# Nanobody variants against the hemin binding protein Hbp

Target, Hbp from Legionellaceae: MSLKTKLISFAAAMALTGSAFADESVCPKLSDIQAVGITMASQLAYNYYIGYAVNNYNTSSSWGFAIGPVEAESEEDTIDITNDILADLTSPGIPESGKDDDDLVCIYETGDPNLFAVAIKGYEEMSPMKFKRYIHK

Starting nanobody, numbered sequentially along the chain: EVQLVESGGGLVQPGGSLTLSCAASGFTDSISGMAWYRQAPGKKRELVAGISESGLTVYMDSVKGRFTISRDNAKNSVYLQMNSLRAEDTAVYYCAAYTITDLGLQQYWGQGTLVTVSS

The two are predicted to dock like this:
Amino acid sequence: MSLKTKLISFAAAMALTGSAFADESVCPKLSDIQAVGITMASQLAYNYYIGYAVNNYNTSSSWGFAIGPVEAESEEDTIDITNDILADLTSPGIPESGKDDDDLVCIYETGDPNLFAVAIKGYEEMSPMKFKRYIHK
Amino acid sequence: EVQLVESGGGLVQPGGSLTLSCAASGFTDSISGMAWYRQAPGKKRELVAGISESGLTVYMDSVKGRFTISRDNAKNSVYLQMNSLRAEDTAVYYCAAYTITDLGLQQYWGQGTLVTVSS
Repeated sequence: MSLKTKLISFAAAMALTGSAFADESVCPKLSDIQAVGITMASQLAYNYYIGYAVNNYNTSSSWGFAIGPVEAESEEDTIDITNDILADLTSPGIPESGKDDDDLVCIYETGDPNLFAVAIKGYEEMSPMKFKRYIHK
Repeated sequence: EVQLVESGGGLVQPGGSLTLSCAASGFTDSISGMAWYRQAPGKKRELVAGISESGLTVYMDSVKGRFTISRDNAKNSVYLQMNSLRAEDTAVYYCAAYTITDLGLQQYWGQGTLVTVSS
């Protein structure tokens, strides 16, 4: 990049970041996630599950979104439980660098220190193992 | 021992400004993200602003344009510059930090610092 502000350098990067992308949905909007809902579940460990979904959430990327771990009796029970949790979430996602080969993750506050809500960017085929990088018991 | 220590809270007039600081110590892993939350009496705790290690930010709508989060990774510190303060900004403000390790996501909290905006 060759901008006049490259003599100062900082202003050009800040302007491009601020004007193009930084303020507007680095992370999926919570309302878009809530509109799709939780549609799948997977067992993480004995009696512990995650509820998840895969969607673009009105972004240019595919995302895997998950809530867990929850104690549940089945995958169907998990979907119900995690949809109830999802409906009560209110905080926007905090962008973070992902672990391993994950590029970006977003963390959504649940109000419970043992309950996590995360979105993984660039998610094409879901392995529940990818959510285990972030959601644990 | 992991600690998050907030400072900078106090009493301020409407329209005034205040800077909150939070210093993190005792972390053995890199801090992936830091954030400010607030809780007013009788209300749920809510995210005010967050910042990633790389400097990506998020703000709640009611503070956009008034508050600025910034981070000093070398000092493991996060700051919240609060301008144009309003009575509804009165709350206890909490610093939070996140690590992502082989054991997953872990969240840490400070003790909180009170901000009072007198009308």

All structures and binding effects here are computed estimates that only experiments could confirm.

## The CDR loops and target Glu96

Variant 1 swaps binder Gly33 to His and Thr57 to Leu, and is predicted to bind far more loosely than the start. In the parent, meaning the best design so far, Gly33 of CDR1 hydrogen bonds through its backbone to target Glu96, while Thr57 of CDR2 only grazes target Ala22 and Pro95. The variant has no reliable modelled pose. A histidine ring may crowd the backbone bond, but the swaps cannot be judged separately.

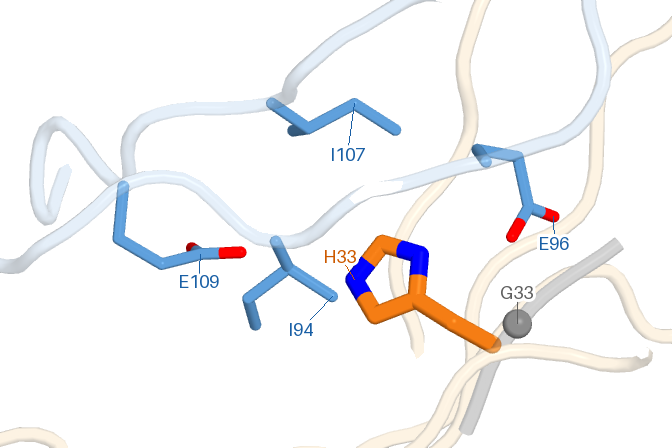
Binder Gly33 to His near target Ile94, Glu96, Ile107 and Glu109, with the old residue gray, the new orange and the target's blue. Each close-up shows one of several predicted models, with close polar atoms joined by dashes; a bond that most other predictions lack is treated as absent in the text.

Introduced into this binder, Leu105 to Asn is a large setback for predicted binding. This CDR3 leucine rests against target Ile107 and Phe116 and pairs its backbone with that of target Tyr134. With asparagine, the binder cannot be placed confidently, probably because a polar amide suits this hydrophobic patch poorly.

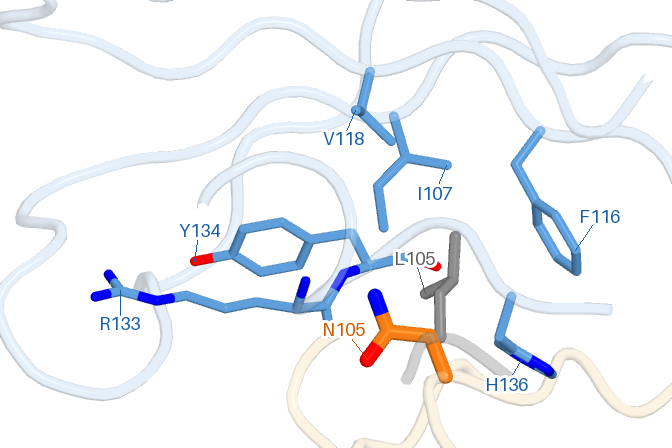
Binder Leu105 to Asn, laid onto the parent's pose, near target Ile107, Phe116, Val118 and Tyr134.

With binder Ser32 to Arg and Gly104 to Arg, the modelled complex seems far more loosely bound. Ser32 in CDR1 lies at the edge of target Glu96, and Gly104 in CDR3 skims target Arg133, Tyr134 and His136. No dependable pose emerges. Added bulk, or positive charge near target Arg133, could be responsible, though neither swap is isolated.

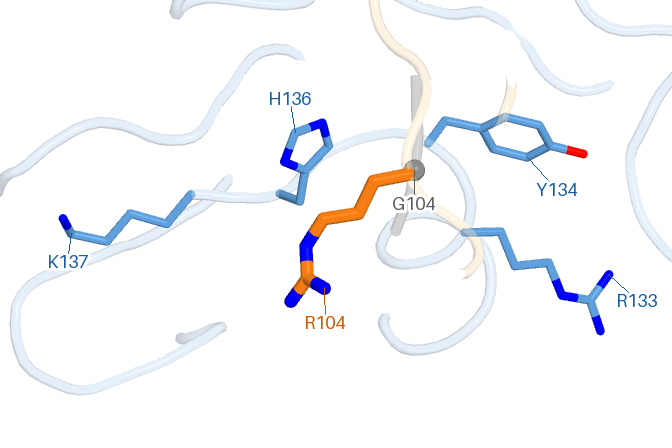
Binder Gly104 to Arg, laid onto the parent's pose, beside target Arg133, Tyr134, His136 and Lys137.

Predicted binding after binder Glu53 to Arg is greatly improved. The CDR2 glutamate has no lasting target contact, whereas Arg53 hydrogen bonds through its backbone to target Glu96, and neighboring binder Ser52 now packs against that residue too. Since the new bond uses the backbone, the gain plausibly comes from removing repulsion between two glutamates. This variant becomes the parent.

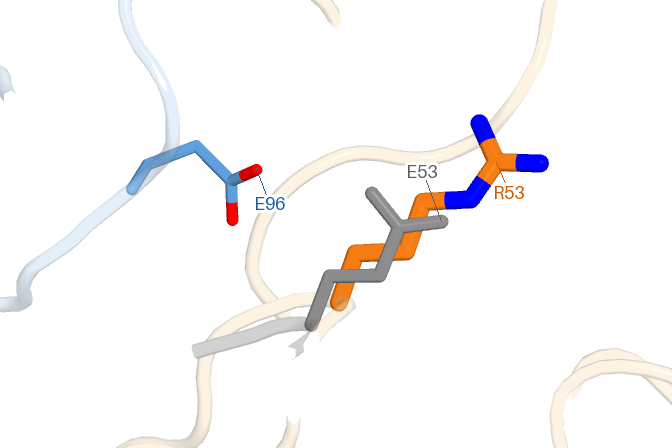
Binder Glu53 to Arg beside target Glu96.

## Around target Glu109 and Ile94

The complex bearing binder Gln107 to Arg is predicted to be tighter than the parent's. This CDR3 glutamine hydrogen bonds to target Glu109 in the start but hardly reaches it in the parent. Arginine lies against Glu109, forms a salt bridge with it and hydrogen bonds to the backbone of target Asp112 and Leu115.

Binder Tyr98 also gains a hydrogen bond to target Glu109, while binder Arg45 loses its salt bridge there and binder Val58 leaves target Pro92. Steadier polar contact between CDR3 and the target appears to outweigh these losses. Arg107 is carried forward with Arg53.

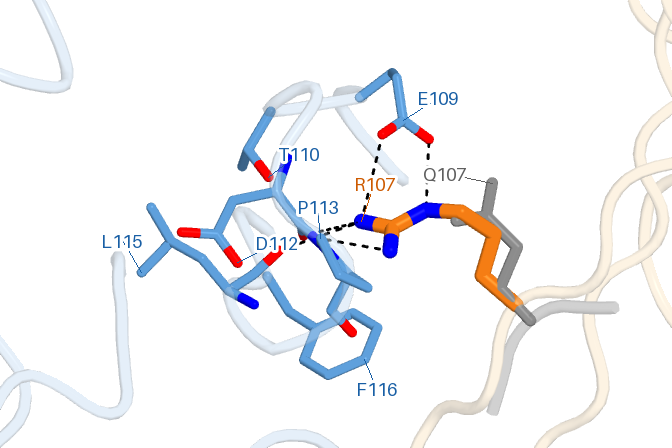
Binder Gln107 to Arg among target Glu109, Asp112, Leu115 and Phe116.

With Gly50 to Trp, the binder is expected to hold the target far more loosely. Gly50 in CDR2 just brushes target Ile94, and the variant settles into no convincing pose. Although the neighborhood is hydrophobic, there is probably no room for an indole ring.

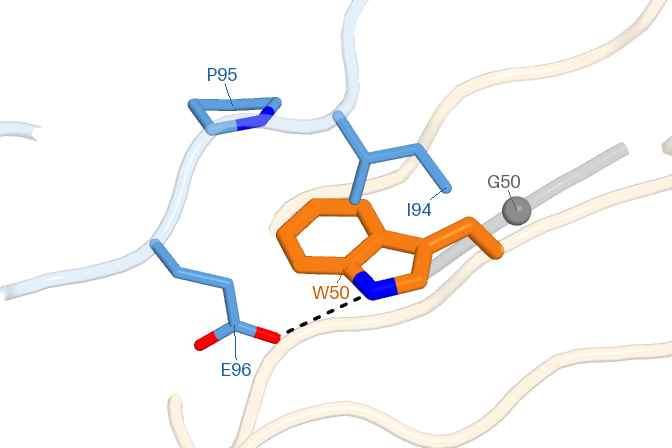
Binder Gly50 to Trp near target Ile94, Pro95 and Glu96.

Introduced together into the binder's CDR3, Ile100 to Val and Leu105 to Phe are a major setback for computed binding. In the parent, Ile100 leans on target Lys99 and Tyr134, while Leu105 contacts target Ile107, Phe116 and Tyr134. The variant's placement is uncertain. Both swaps keep hydrophobic character, which suggests that shape matters here, but this pair does not show which costs more.

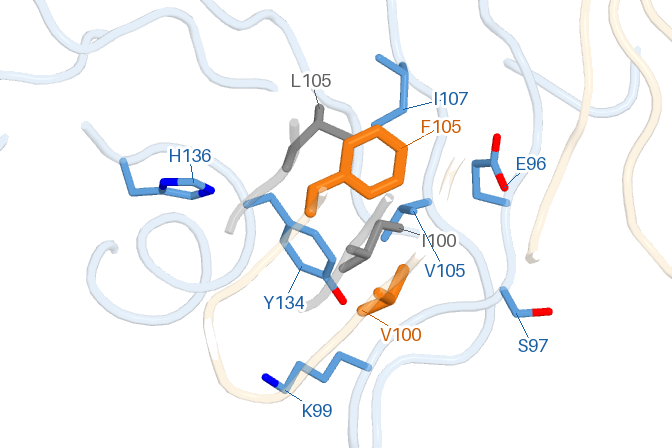
Binder Ile100 to Val and Leu105 to Phe near target Lys99, Val105, Ile107 and Tyr134.

## Along the target strand from Ile94 to Glu96

With binder Gly33 to Ala and Ile51 to Thr, the modelled complex seems more tightly bound. Ala33 keeps the backbone hydrogen bond to target Glu96. Thr51 in CDR2 grazes target Ile94, as isoleucine does, and now Pro95 as well. These nearly unchanged contacts do not explain the gain, and neither swap can take the credit alone. Both join the parent.

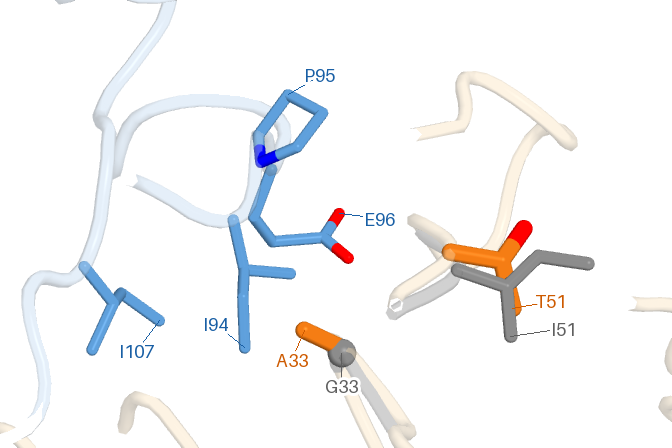
Binder Gly33 to Ala and Ile51 to Thr near target Ile94, Pro95, Glu96 and Ile107.

Predicted binding after binder Ser52 to Thr and Tyr98 to Leu is sharply reduced. Ser52 in CDR2 sits against target Glu96. Tyr98 in CDR3 covers target Ile94 and Ile107 and hydrogen bonds to target Glu109. The variant yields no trustworthy pose. Leucine lacks both the ring and the hydroxyl of tyrosine, a plausible cause, though threonine's extra methyl group may also interfere.

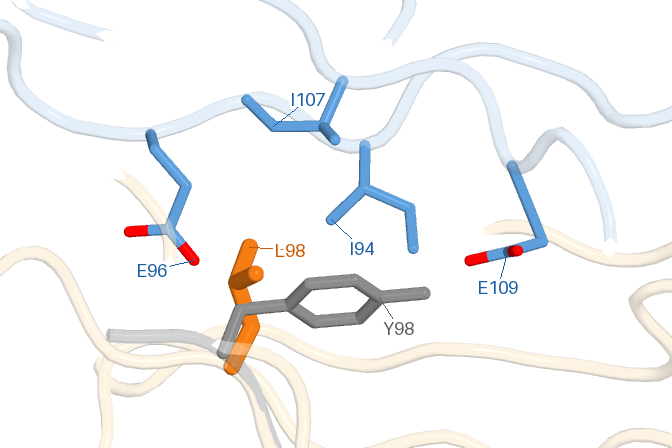
Binder Tyr98 to Leu among target Ile94, Glu96, Ile107 and Glu109.

The complex bearing binder Leu56 to Glu is predicted to be about as tight as the parent's. Either CDR2 side chain rests on target Pro95, so glutamate's methylene groups may be enough for this contact. In the binder framework, Lys44 gains a salt bridge and a hydrogen bond with target Asp88, and the Leu47 backbone bonds to target Ser91. These additions bring no clear benefit, and Leu56 stays.

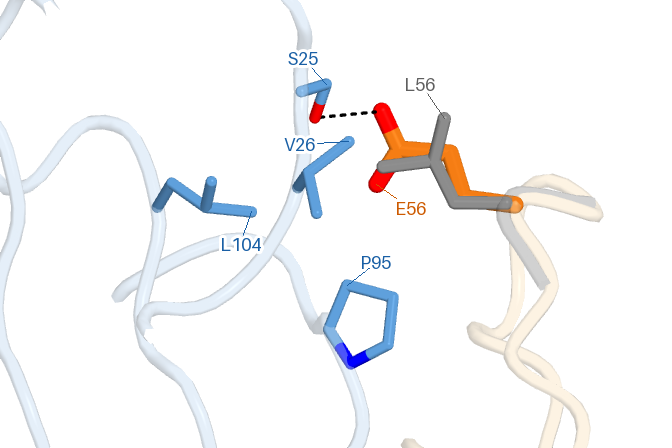
Binder Leu56 to Glu near target Ser25, Val26, Pro95 and Leu104.

As for Arg53 to Ser, this binder is predicted to bind much like the parent. Serine keeps the backbone hydrogen bond to target Glu96 and adds one from its side chain. Positive charge therefore seems unnecessary here, supporting the idea that the earlier gain comes from losing the glutamate. The parent keeps Arg53.

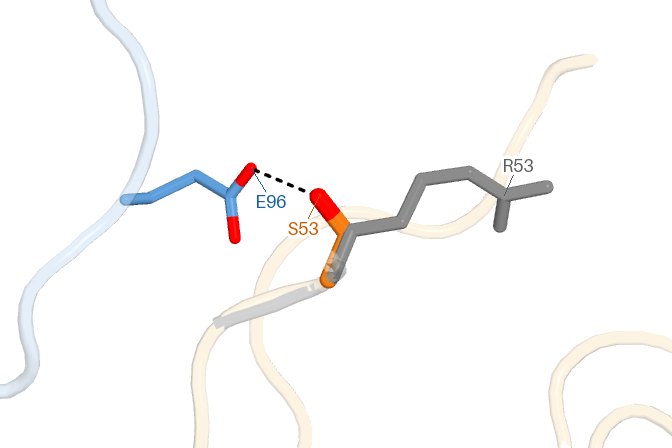
Binder Arg53 to Ser beside target Glu96.

## CDR3 and the edge of CDR2

Introduced into this binder, Arg107 to Asn is a neutral change for predicted binding. Arginine's packing and salt bridge with target Glu109, and its bond to the target Asp112 backbone, give way to a hydrogen bond with Glu109. A well-placed polar partner for that carboxylate may be sufficient, even without a charge. Arg107 remains.

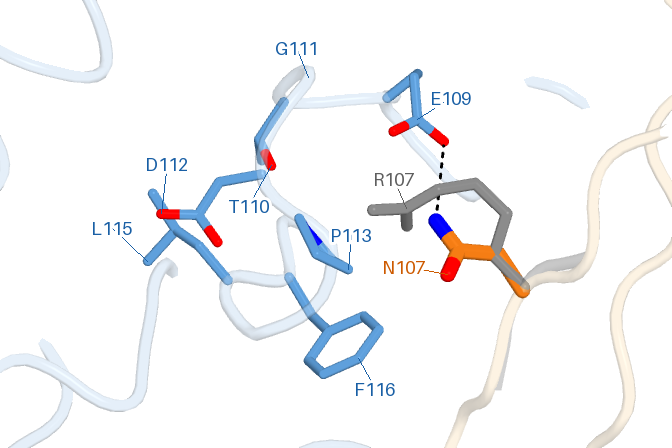
Binder Arg107 to Asn near target Glu109, Asp112, Leu115 and Phe116.

With binder Gly104 to Leu, the computed complex seems much more loosely bound. Where glycine only skims the target, leucine packs against His136, but binder Leu105 loses its backbone pairing with target Tyr134. New contacts from binder Tyr37, Leu47 and Ile100, to target Ile94, Ser91 and Glu96 respectively, do not compensate. Glycine may permit the loop shape that the pairing needs, which would also fit the result for the variant containing Arg104.

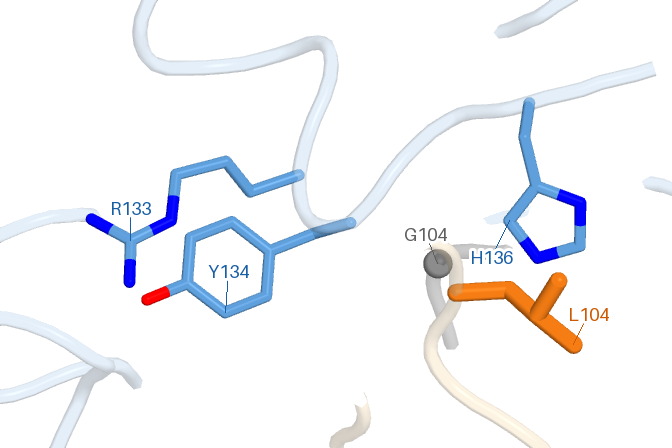
Binder Gly104 to Leu beside target Arg133, Tyr134 and His136.

Predicted binding after binder Thr51 to Val is essentially unchanged. Threonine lightly touches target Ile94 and Pro95, and the similarly shaped valine brushes only Ile94. The hydroxyl seems to matter little at this marginal position, and the parent retains Thr51.

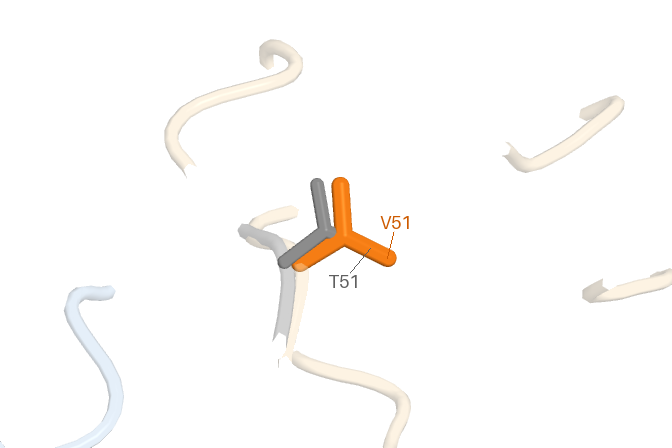
Binder Thr51 to Val, with no target residue close enough to be drawn.

The complex bearing binder Arg107 to Tyr is expected to be looser than the parent's. Tyrosine packs against target Phe116 but gives up the contacts with target Glu109 and Asp112, and binder Tyr98 also loses its bond to Glu109. Binder Arg45 regains its salt bridge there, and the backbones of binder Leu47 and Leu105 bond to target Ser91 and His136, without making up the difference. Read alongside arginine and asparagine, this suggests that polar contact with Glu109 is worth more here than aromatic packing.

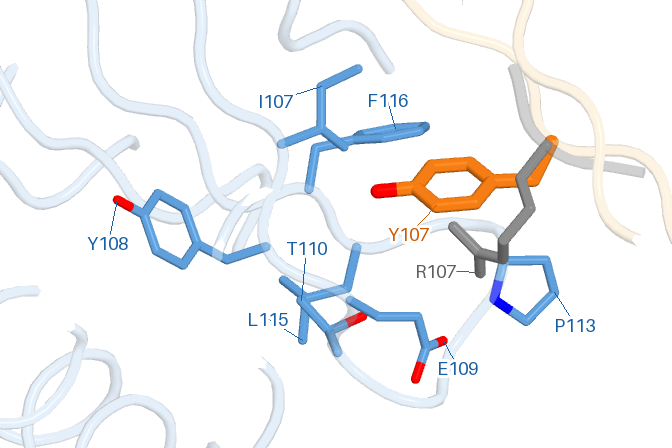
Binder Arg107 to Tyr near target Ile107, Glu109, Pro113 and Phe116.

With Leu105 to Phe alone, the binder is predicted to hold the target more loosely. Phenylalanine keeps leucine's contacts with target Ile107, Phe116 and Tyr134, including the backbone pairing, and also reaches target Val118. Binder Val58, Thr101 and Arg107 gain contacts with target Pro92, Lys99 and Pro113, respectively. The contacts do not explain the loss, though the larger ring may fit with some strain. Leu105 stays.

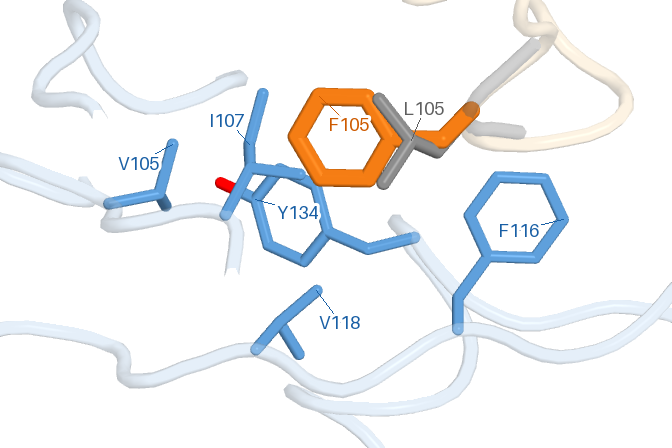
Binder Leu105 to Phe among target Val105, Ile107, Phe116, Val118 and Tyr134.

## The whole interface

The best design in the series carries Gly33 to Ala, Ile51 to Thr, Glu53 to Arg and Gln107 to Arg. It has a confidently modelled interface and is predicted to bind far better than the start.

Its sequence: EVQLVESGGGLVQPGGSLTLSCAASGFTDSISAMAWYRQAPGKKRELVAGTSRSGLTVYMDSVKGRFTISRDNAKNSVYLQMNSLRAEDTAVYYCAAYTITDLGLQRYWGQGTLVTVSS

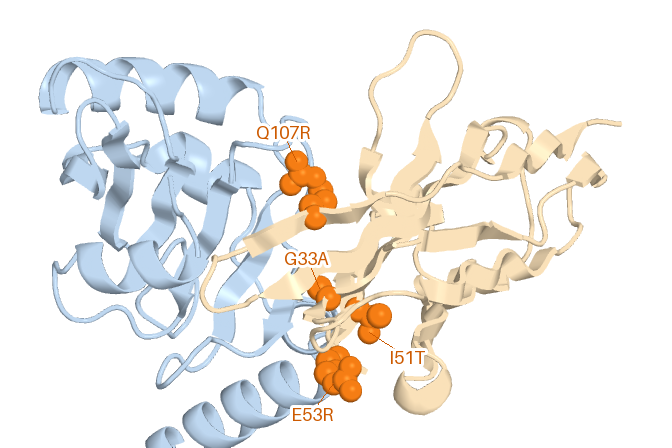
The whole final complex, with the target pale blue, the binder pale orange and side chains that differ from the start as orange spheres.

Around target Glu96, the predictions favor backbone hydrogen bonds from binder positions 33 and 53, with Ser32 and Ser52 packed alongside. Position 33 appears to suit a small residue such as alanine. Position 53 accepts arginine or serine, and glutamate is best avoided.

At target Glu109, they favor a polar partner at binder position 107, with arginine and asparagine about equal, and glutamine and tyrosine behind arginine. Binder Tyr98 links this site to target Ile94 and Ile107 and looks worth keeping, although it is only swapped as part of a pair.

On the hydrophobic patch of target Ile107, Phe116 and Tyr134, they favor binder Leu105 over asparagine or phenylalanine, with Gly104 beside it and the backbone pairing to Tyr134 intact. Nearby, binder Ile100 packs against target Lys99 and Tyr134, and binder Asp102 forms a salt bridge with Lys99.

Binder positions 51 and 56 are more forgiving, taking threonine or valine and leucine or glutamate, respectively. The predictions disfavor bulky replacements for binder Gly50 and Gly104, and extra contacts alone are no sign of tighter predicted binding.